The target was molybdenum cofactor biosynthesis protein MoaB from Desulfurella.

Target sequence: MKFAVITLSDKGYSKERQDLTGPALIDFIQKNLNDMDLAYYTVIPDDKEMLKKELIELSDNNIDLIVTNGSTGIAPRDIAPDVTLELIEKRLFGFEEVMRLKSFEKTSTAIVSRACVGTRKNSLIINVPGSPKAAIENISVVLGAIEHTIKKLQGDQTPCASV

Starting minibinder sequence: SKAEELQKQIFDIAEKQLEKYKKYGEELAEEALKALEKARKDKDEKAVAKILIKMLIKGGGKINQDPKLYEDSRKSSFEINKLEDELRKQ

A model of the two together, with the target as the first chain:
Amino acid sequence: MKFAVITLSDKGYSKERQDLTGPALIDFIQKNLNDMDLAYYTVIPDDKEMLKKELIELSDNNIDLIVTNGSTGIAPRDIAPDVTLELIEKRLFGFEEVMRLKSFEKTSTAIVSRACVGTRKNSLIINVPGSPKAAIENISVVLGAIEHTIKKLQGDQTPCASV
Amino acid sequence: SKAEELQKQIFDIAEKQLEKYKKYGEELAEEALKALEKARKDKDEKAVAKILIKMLIKGGGKINQDPKLYEDSRKSSFEINKLEDELRKQ
Repeated sequence: MKFAVITLSDKGYSKERQDLTGPALIDFIQKNLNDMDLAYYTVIPDDKEMLKKELIELSDNNIDLIVTNGSTGIAPRDIAPDVTLELIEKRLFGFEEVMRLKSFEKTSTAIVSRACVGTRKNSLIINVPGSPKAAIENISVVLGAIEHTIKKLQGDQTPCASV
Repeated sequence: SKAEELQKQIFDIAEKQLEKYKKYGEELAEEALKALEKARKDKDEKAVAKILIKMLIKGGGKINQDPKLYEDSRKSSFEINKLEDELRKQ
């Protein structure tokens, strides 16, 4: 399986701040999910059209897992959930719920997050927060369900196999 | 052979893209080009994505500030992924 990481950060894009979250996610996913190869990584600003272009191309090119970090709150430039909701075909409320509940156990401000999880074509798209710690905590919560979800999404292509 | 042809294309695309990155960090891009040359000699096409992504990580988003270079980088990444998928079928 292949994965991609997109960091949304105005300061990371302008190189005012080095992106630490994308690399942390990459390392964590590679170490903790079997047979998951990094296919793509980018840093973009908090820009709707740039994110839309990335998500469409990644899902059109059959990238199995797409993780975005940052732009998940209510600030004026926070746009990742809005773009993701516009593009997904099926929303996975259960992923969103457990990630927020587990984050809430650590901080009450977790409920401000608008992070979205859903599918487009054969791709699973997961929004996570922008800090390295929060991003890894959120992806860790759902780690055990990622492979099964991707296989379920794509499983109708294998009529001889049973799950 | 078809596999050798696909490998050559993967390495050539990556080399061309790293040359474009020199604009934003010559020393960093030359380090990546040396790593790519070693991988080419070893016929290790699996190292290509790691080399390109490491350059993007160390570049800190600088590379994405040039709209033409950003678009070229995206196209190169997707083309390499398609060639790797085809090579895997060989």

All structures and outcomes described here were predicted computationally; none came from experiment.

The first step was I53->A/G61->N. Binder I53 had rested against target L38 and Y41, while G61 grazed target G12 and Y13. Predicted binding improved, and the variant became the incumbent. A53 retained target Y41, binder A49 reached target L38, and the new asparagine hydrogen-bonded to the backbone of target K15. Less bulk at position 53 may have let helix 3 settle, although neither substitution was tested alone here.

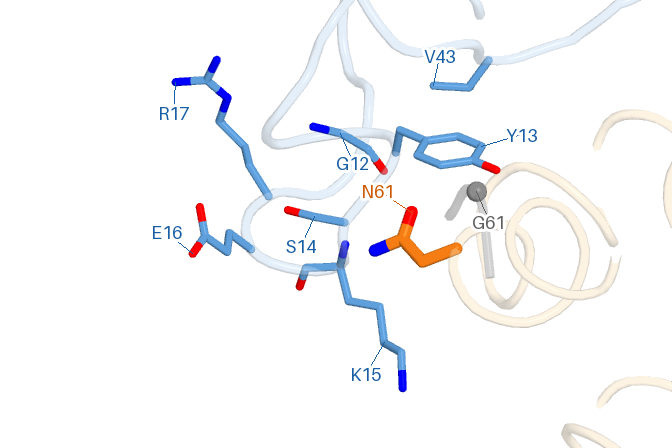
G61->N near target Y13, S14 and K15, with the old residue gray, the new one orange and target residues blue. Dashes in these pictures mark polar contacts in a single prediction; the text counts only contacts that most of the models share.

Next came I57->E/N61->G. Binder I57 had contacted target Q18, P23 and Y41, and binder N61 had met target S14 and K15. Predicted binding was essentially unchanged, so the incumbent stayed. The glutamate lost target Y41 but hydrogen-bonded to Q18, and the glycine only brushed target K15. New backbone hydrogen bonds from binder L56 and G59 to that lysine may have offset the losses.

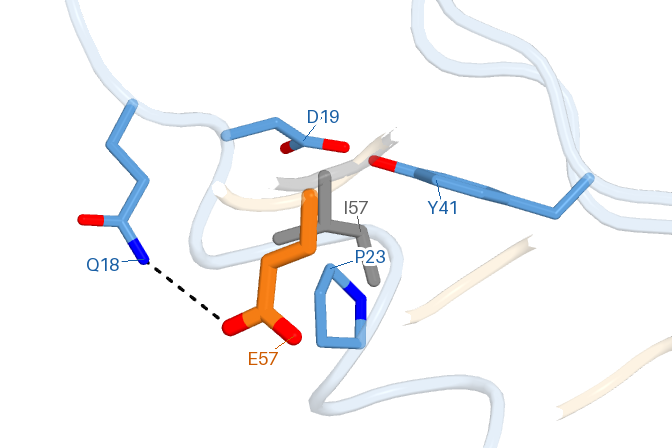
I57->E with target Q18, P23 and Y41.

F78->I/K82->R altered helix 5, where F78 had lain against target E57, L58 and N61, and K82 had scarcely reached that asparagine. The pair came out ahead in the prediction and was kept. I78 retained only target E57, R82 hydrogen-bonded to target N61, and binder E84 gained a salt bridge to target K2. This edge may suit polar contacts better than aromatic bulk, but the two effects were not separated.

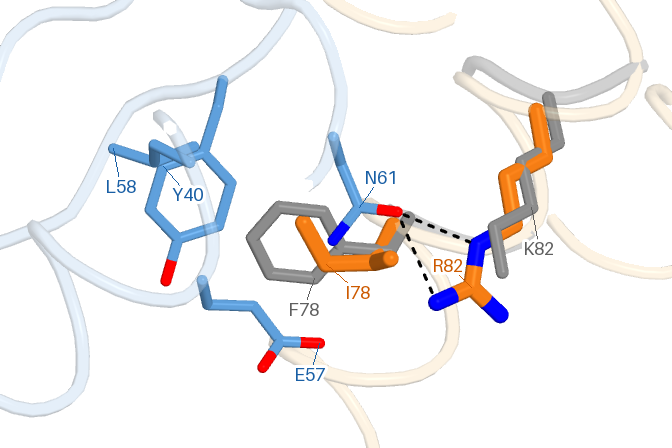
F78->I/K82->R with target E57, L58 and N61.

Before Q65->P/N81->F, binder Q65 had hydrogen-bonded to the backbone of target Y13, and N81 to target K2 and the backbone of target N61. Predicted affinity decreased sharply, and the pair was dropped. P65 touched target K15, while F81 lay among target A39, Y40, L58, N61 and I63. Neither new side chain could donate a hydrogen bond, and the added packing probably failed to compensate.

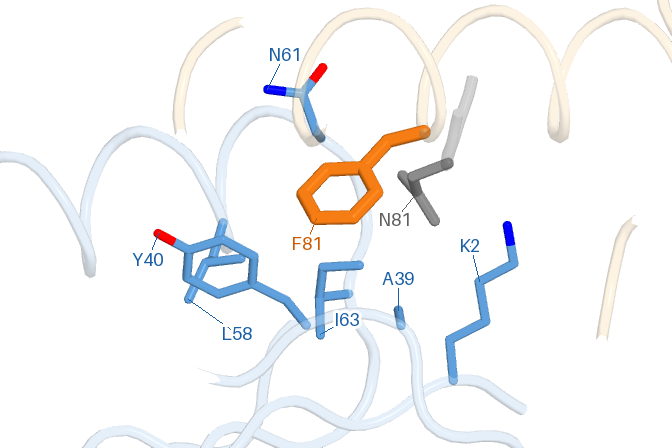
N81->F with target K2, A39, Y40, L58, N61 and I63.

The single substitution K50->N replaced a lysine hydrogen-bonded to target Q30. It was predicted to stabilize the complex and joined the incumbent. N50 preserved that bond and also contacted target L38, suggesting that a short, neutral amide fitted this partly nonpolar spot better than a long, charged chain.

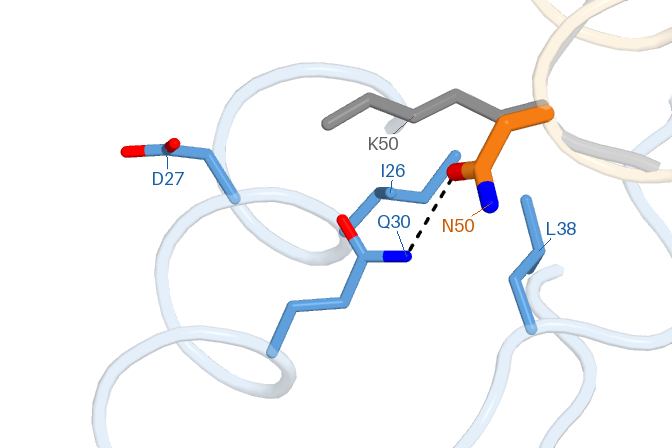
K50->N with target I26, Q30 and L38.

A49->M/A53->I enlarged two alanines, the former touching target L38 and A39, the latter target Y41. The variant came out far behind in the prediction and was set aside. M49 kept only target A39, while I53 spanned target L38, Y40 and Y41. Binder N50 and L56 both lost packing, as though the extra bulk had displaced helix 3.

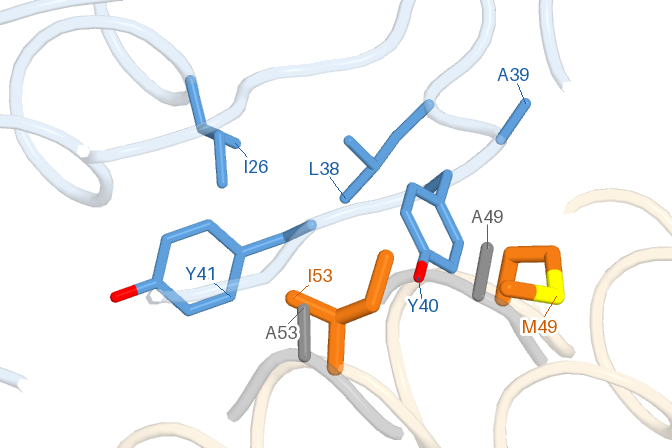
A49->M/A53->I with target L38, A39, Y40 and Y41.

In A53->I/N64->H, the alanine had touched target Y41, and N64 had lain on target Y13 and made a backbone hydrogen bond to it. Predicted binding was greatly reduced, leaving the incumbent in place. I53 again reached target L38 and Y40, and H64 moved to target V43. Binder A49 lost its packing and K46 its salt bridge to target D37, consistent with crowding, though either substitution could have contributed.

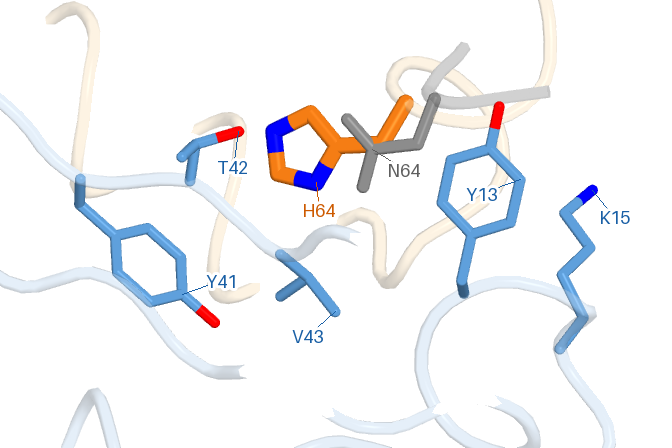
N64->H with target Y13, T42 and V43.

A53->I/S73->T changed the alanine beside target Y41 and a serine with no steady target contact. Predicted affinity decreased, and neither was retained. T73 likewise found no lasting partner, whereas I53 took up target L38 as binder A49 and N50 lost it. That exchange seemed the likelier cause.

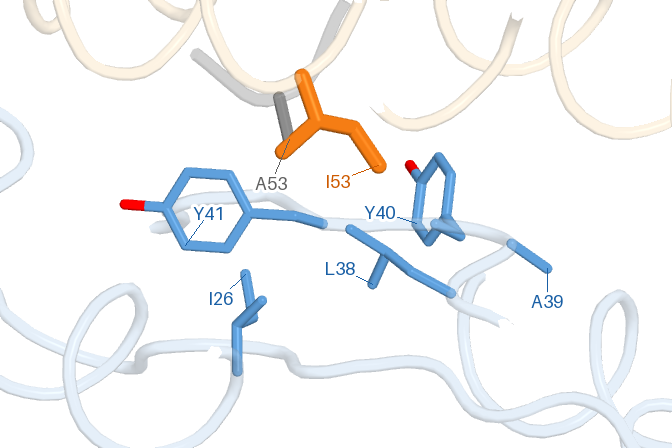
A53->I with target L38, Y40 and Y41.

The following step, A49->M/N64->H, replaced the alanine on target L38 and A39 and the asparagine on target Y13. The variant came out about level in the prediction, and the incumbent stood. M49 kept both partners, while H64 lacked the backbone hydrogen bond but touched target Y13, T42 and V43. Tolerance of this pair pointed to I53 as the source of the earlier setbacks.

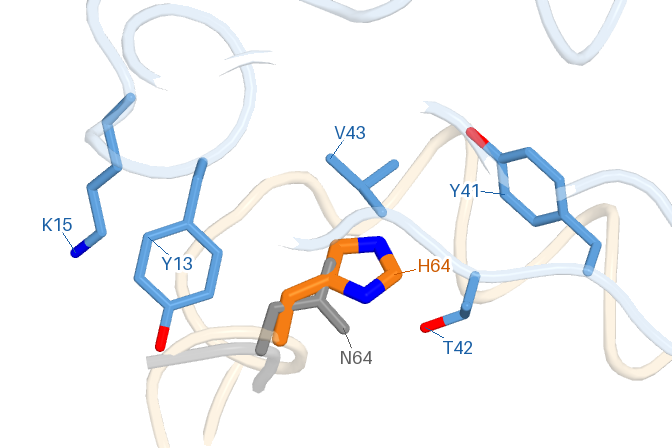
N64->H beside target Y13, T42 and V43.

A53->I was then made alone, at the alanine facing target Y41. It was predicted to destabilize the complex severely and was discarded. I53 contacted target L38, Y40 and Y41, but binder A49 and N50 lost target L38, and binder L56 lost target Y41. The branched side chain probably acted as a wedge, gaining contacts at its neighbours' expense.

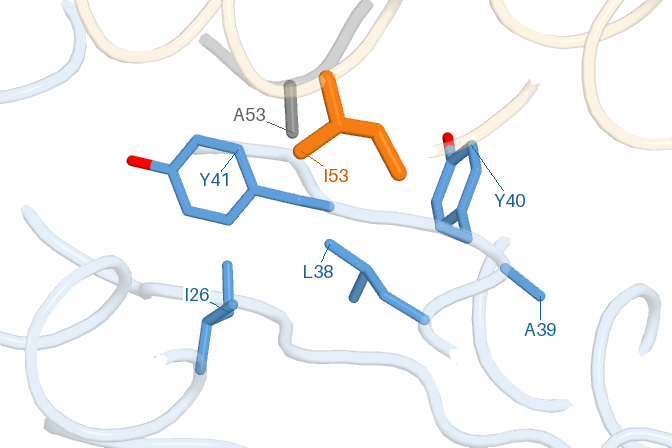
A53->I facing target L38, Y40 and Y41.

A49->E/N64->D introduced acids where the binder had touched target L38 and A39, and target Y13, respectively. Predicted affinity fell steeply, so the incumbent remained. E49 added target Y40, and D64 formed a salt bridge with target K15 but lost the backbone hydrogen bond to Y13. Since H64 had also lacked that bond in a tolerated pair, the cost more plausibly came from placing one or both charges against nonpolar surface.

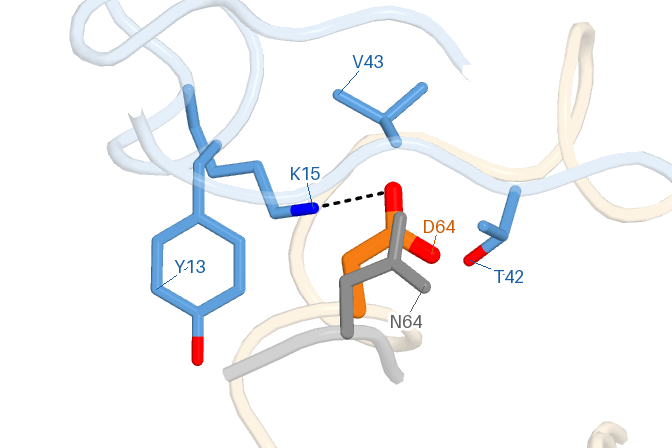
N64->D with target Y13, K15 and V43.

Q17->L/A53->I involved a helix 1 glutamine without a steady target partner and the alanine against target Y41. This variant fell far behind in the prediction and was not kept. L17 remained outside the interface, while I53 spread onto target L38 and Y40 and its neighbours lost packing as before. The isoleucine alone was probably enough to explain the result.

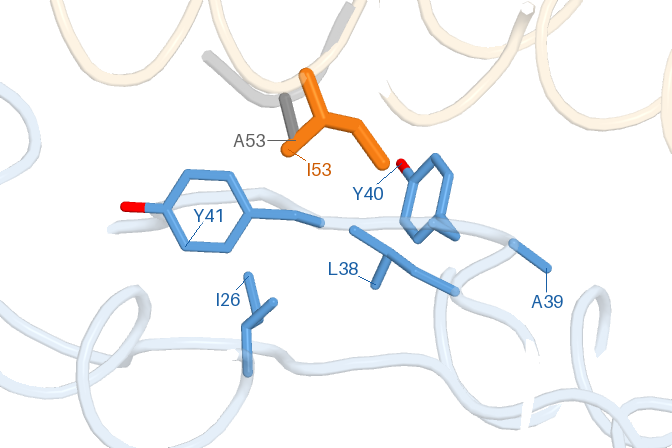
A53->I among target L38, A39, Y40 and Y41.

Before L56->Q/N61->A, binder L56 had leaned on target Y41, and binder N61 by now only skimmed target Y13 and K15. Predicted binding was reduced, and the incumbent held. Q56 still met target Y41 and A61 touched target K15, but binder Q65 lost its hold on target Y13. Either that loss or a polar amide against the aromatic ring could have been responsible.

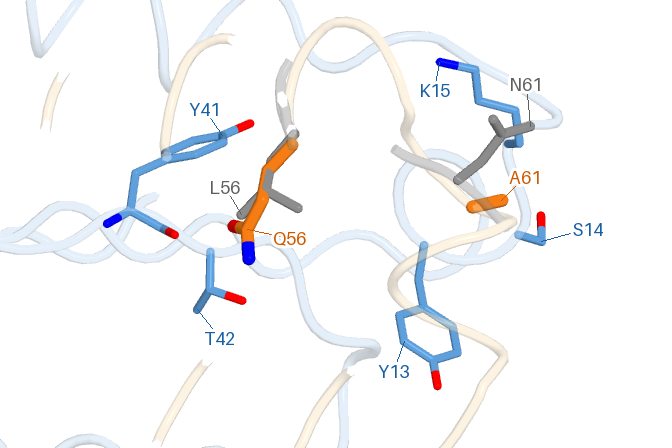
L56->Q/N61->A with target Y13, K15 and Y41.

N50->H/D85->V replaced the asparagine contacting target Q30 and L38 and an aspartate salt-bridged to target K2. A large decrease in predicted affinity ruled the pair out. H50 preserved the asparagine's contacts, but V85 had no steady partner, and binder N81 and R82 lost hydrogen bonds to target K2 and N61, respectively. Disruption of this polar network was the likelier cause, though the histidine may have contributed.

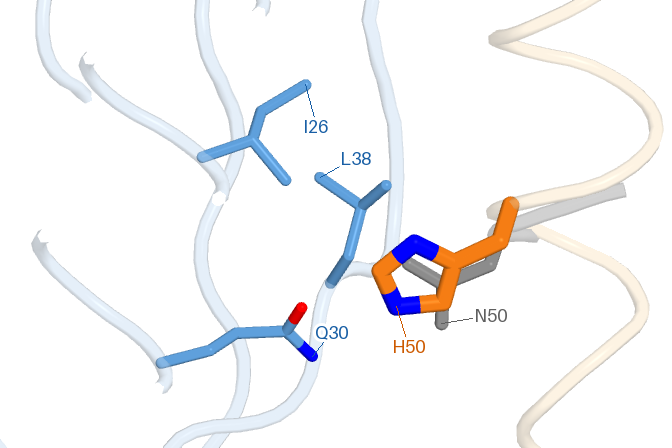
N50->H with target I26, Q30 and L38.

In K62->Y/Y70->K, binder K62 had only grazed target K15, whereas Y70 had covered target I44 and M50 and hydrogen-bonded to target E54. The swap was predicted to destabilize the complex strongly and was rejected. Y62 made no lasting contact, and K70 hydrogen-bonded to target T42 and the V43 backbone. Those bonds probably could not replace an aromatic ring on a hydrophobic patch.

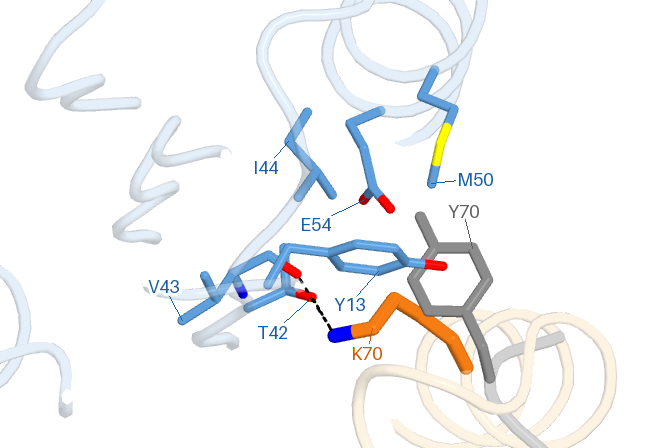
Y70->K with target T42, V43, I44, M50 and E54.

A53->I/R88->K changed the alanine on target Y41 and an arginine that touched target K2 and formed a salt bridge with target D37. Predicted binding was much reduced, and the incumbent was retained. K88 made no steady contact, and I53 again took target L38 from binder A49 and N50. Because the isoleucine was so costly alone, the lysine's effect could not be judged.

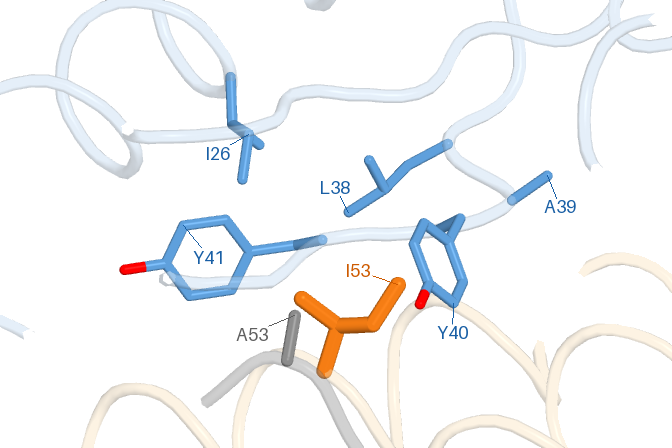
A53->I beside target L38, Y40 and Y41.

The best design carried I53->A/G61->N, F78->I/K82->R and K50->N. It came out far ahead of the start in the prediction, with a confidently modelled interface.

Final sequence: SKAEELQKQIFDIAEKQLEKYKKYGEELAEEALKALEKARKDKDEKAVANILAKMLIKGGNKINQDPKLYEDSRKSSIEINRLEDELRKQ

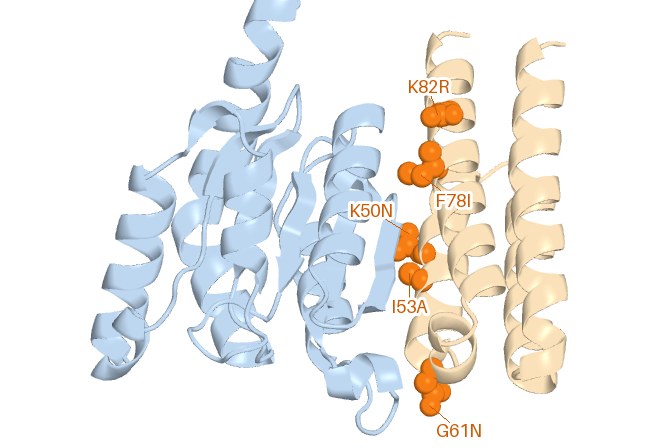
The final complex, with the target pale blue, the binder pale orange and side chains that differ from the start as orange spheres.

The predictions favored a binder whose helix 3 lay close along target L38 and Y41, with a small alanine at 53, a compact amide at 50 reaching target Q30, and nonpolar packing from A49 and L56. Binder N64 and Q65 held the region of target Y13 through hydrogen bonds involving the backbone. On helix 5, the favored design kept aromatic Y70 over target I44 and M50, salt bridges from E71 and R74 to target K53 and E57, and polar or charged N81, R82, D85 and R88 around target K2, D37 and N61.

The clearest thing to avoid was isoleucine at binder position 53. Paired substitutions also argued, less directly, against acids at 49 and 64, lysine at 70, and hydrophobic replacements at 81 and 85. Overall, the predictions favored side chains that preserved their neighbours' contacts over those that merely touched more of the target themselves.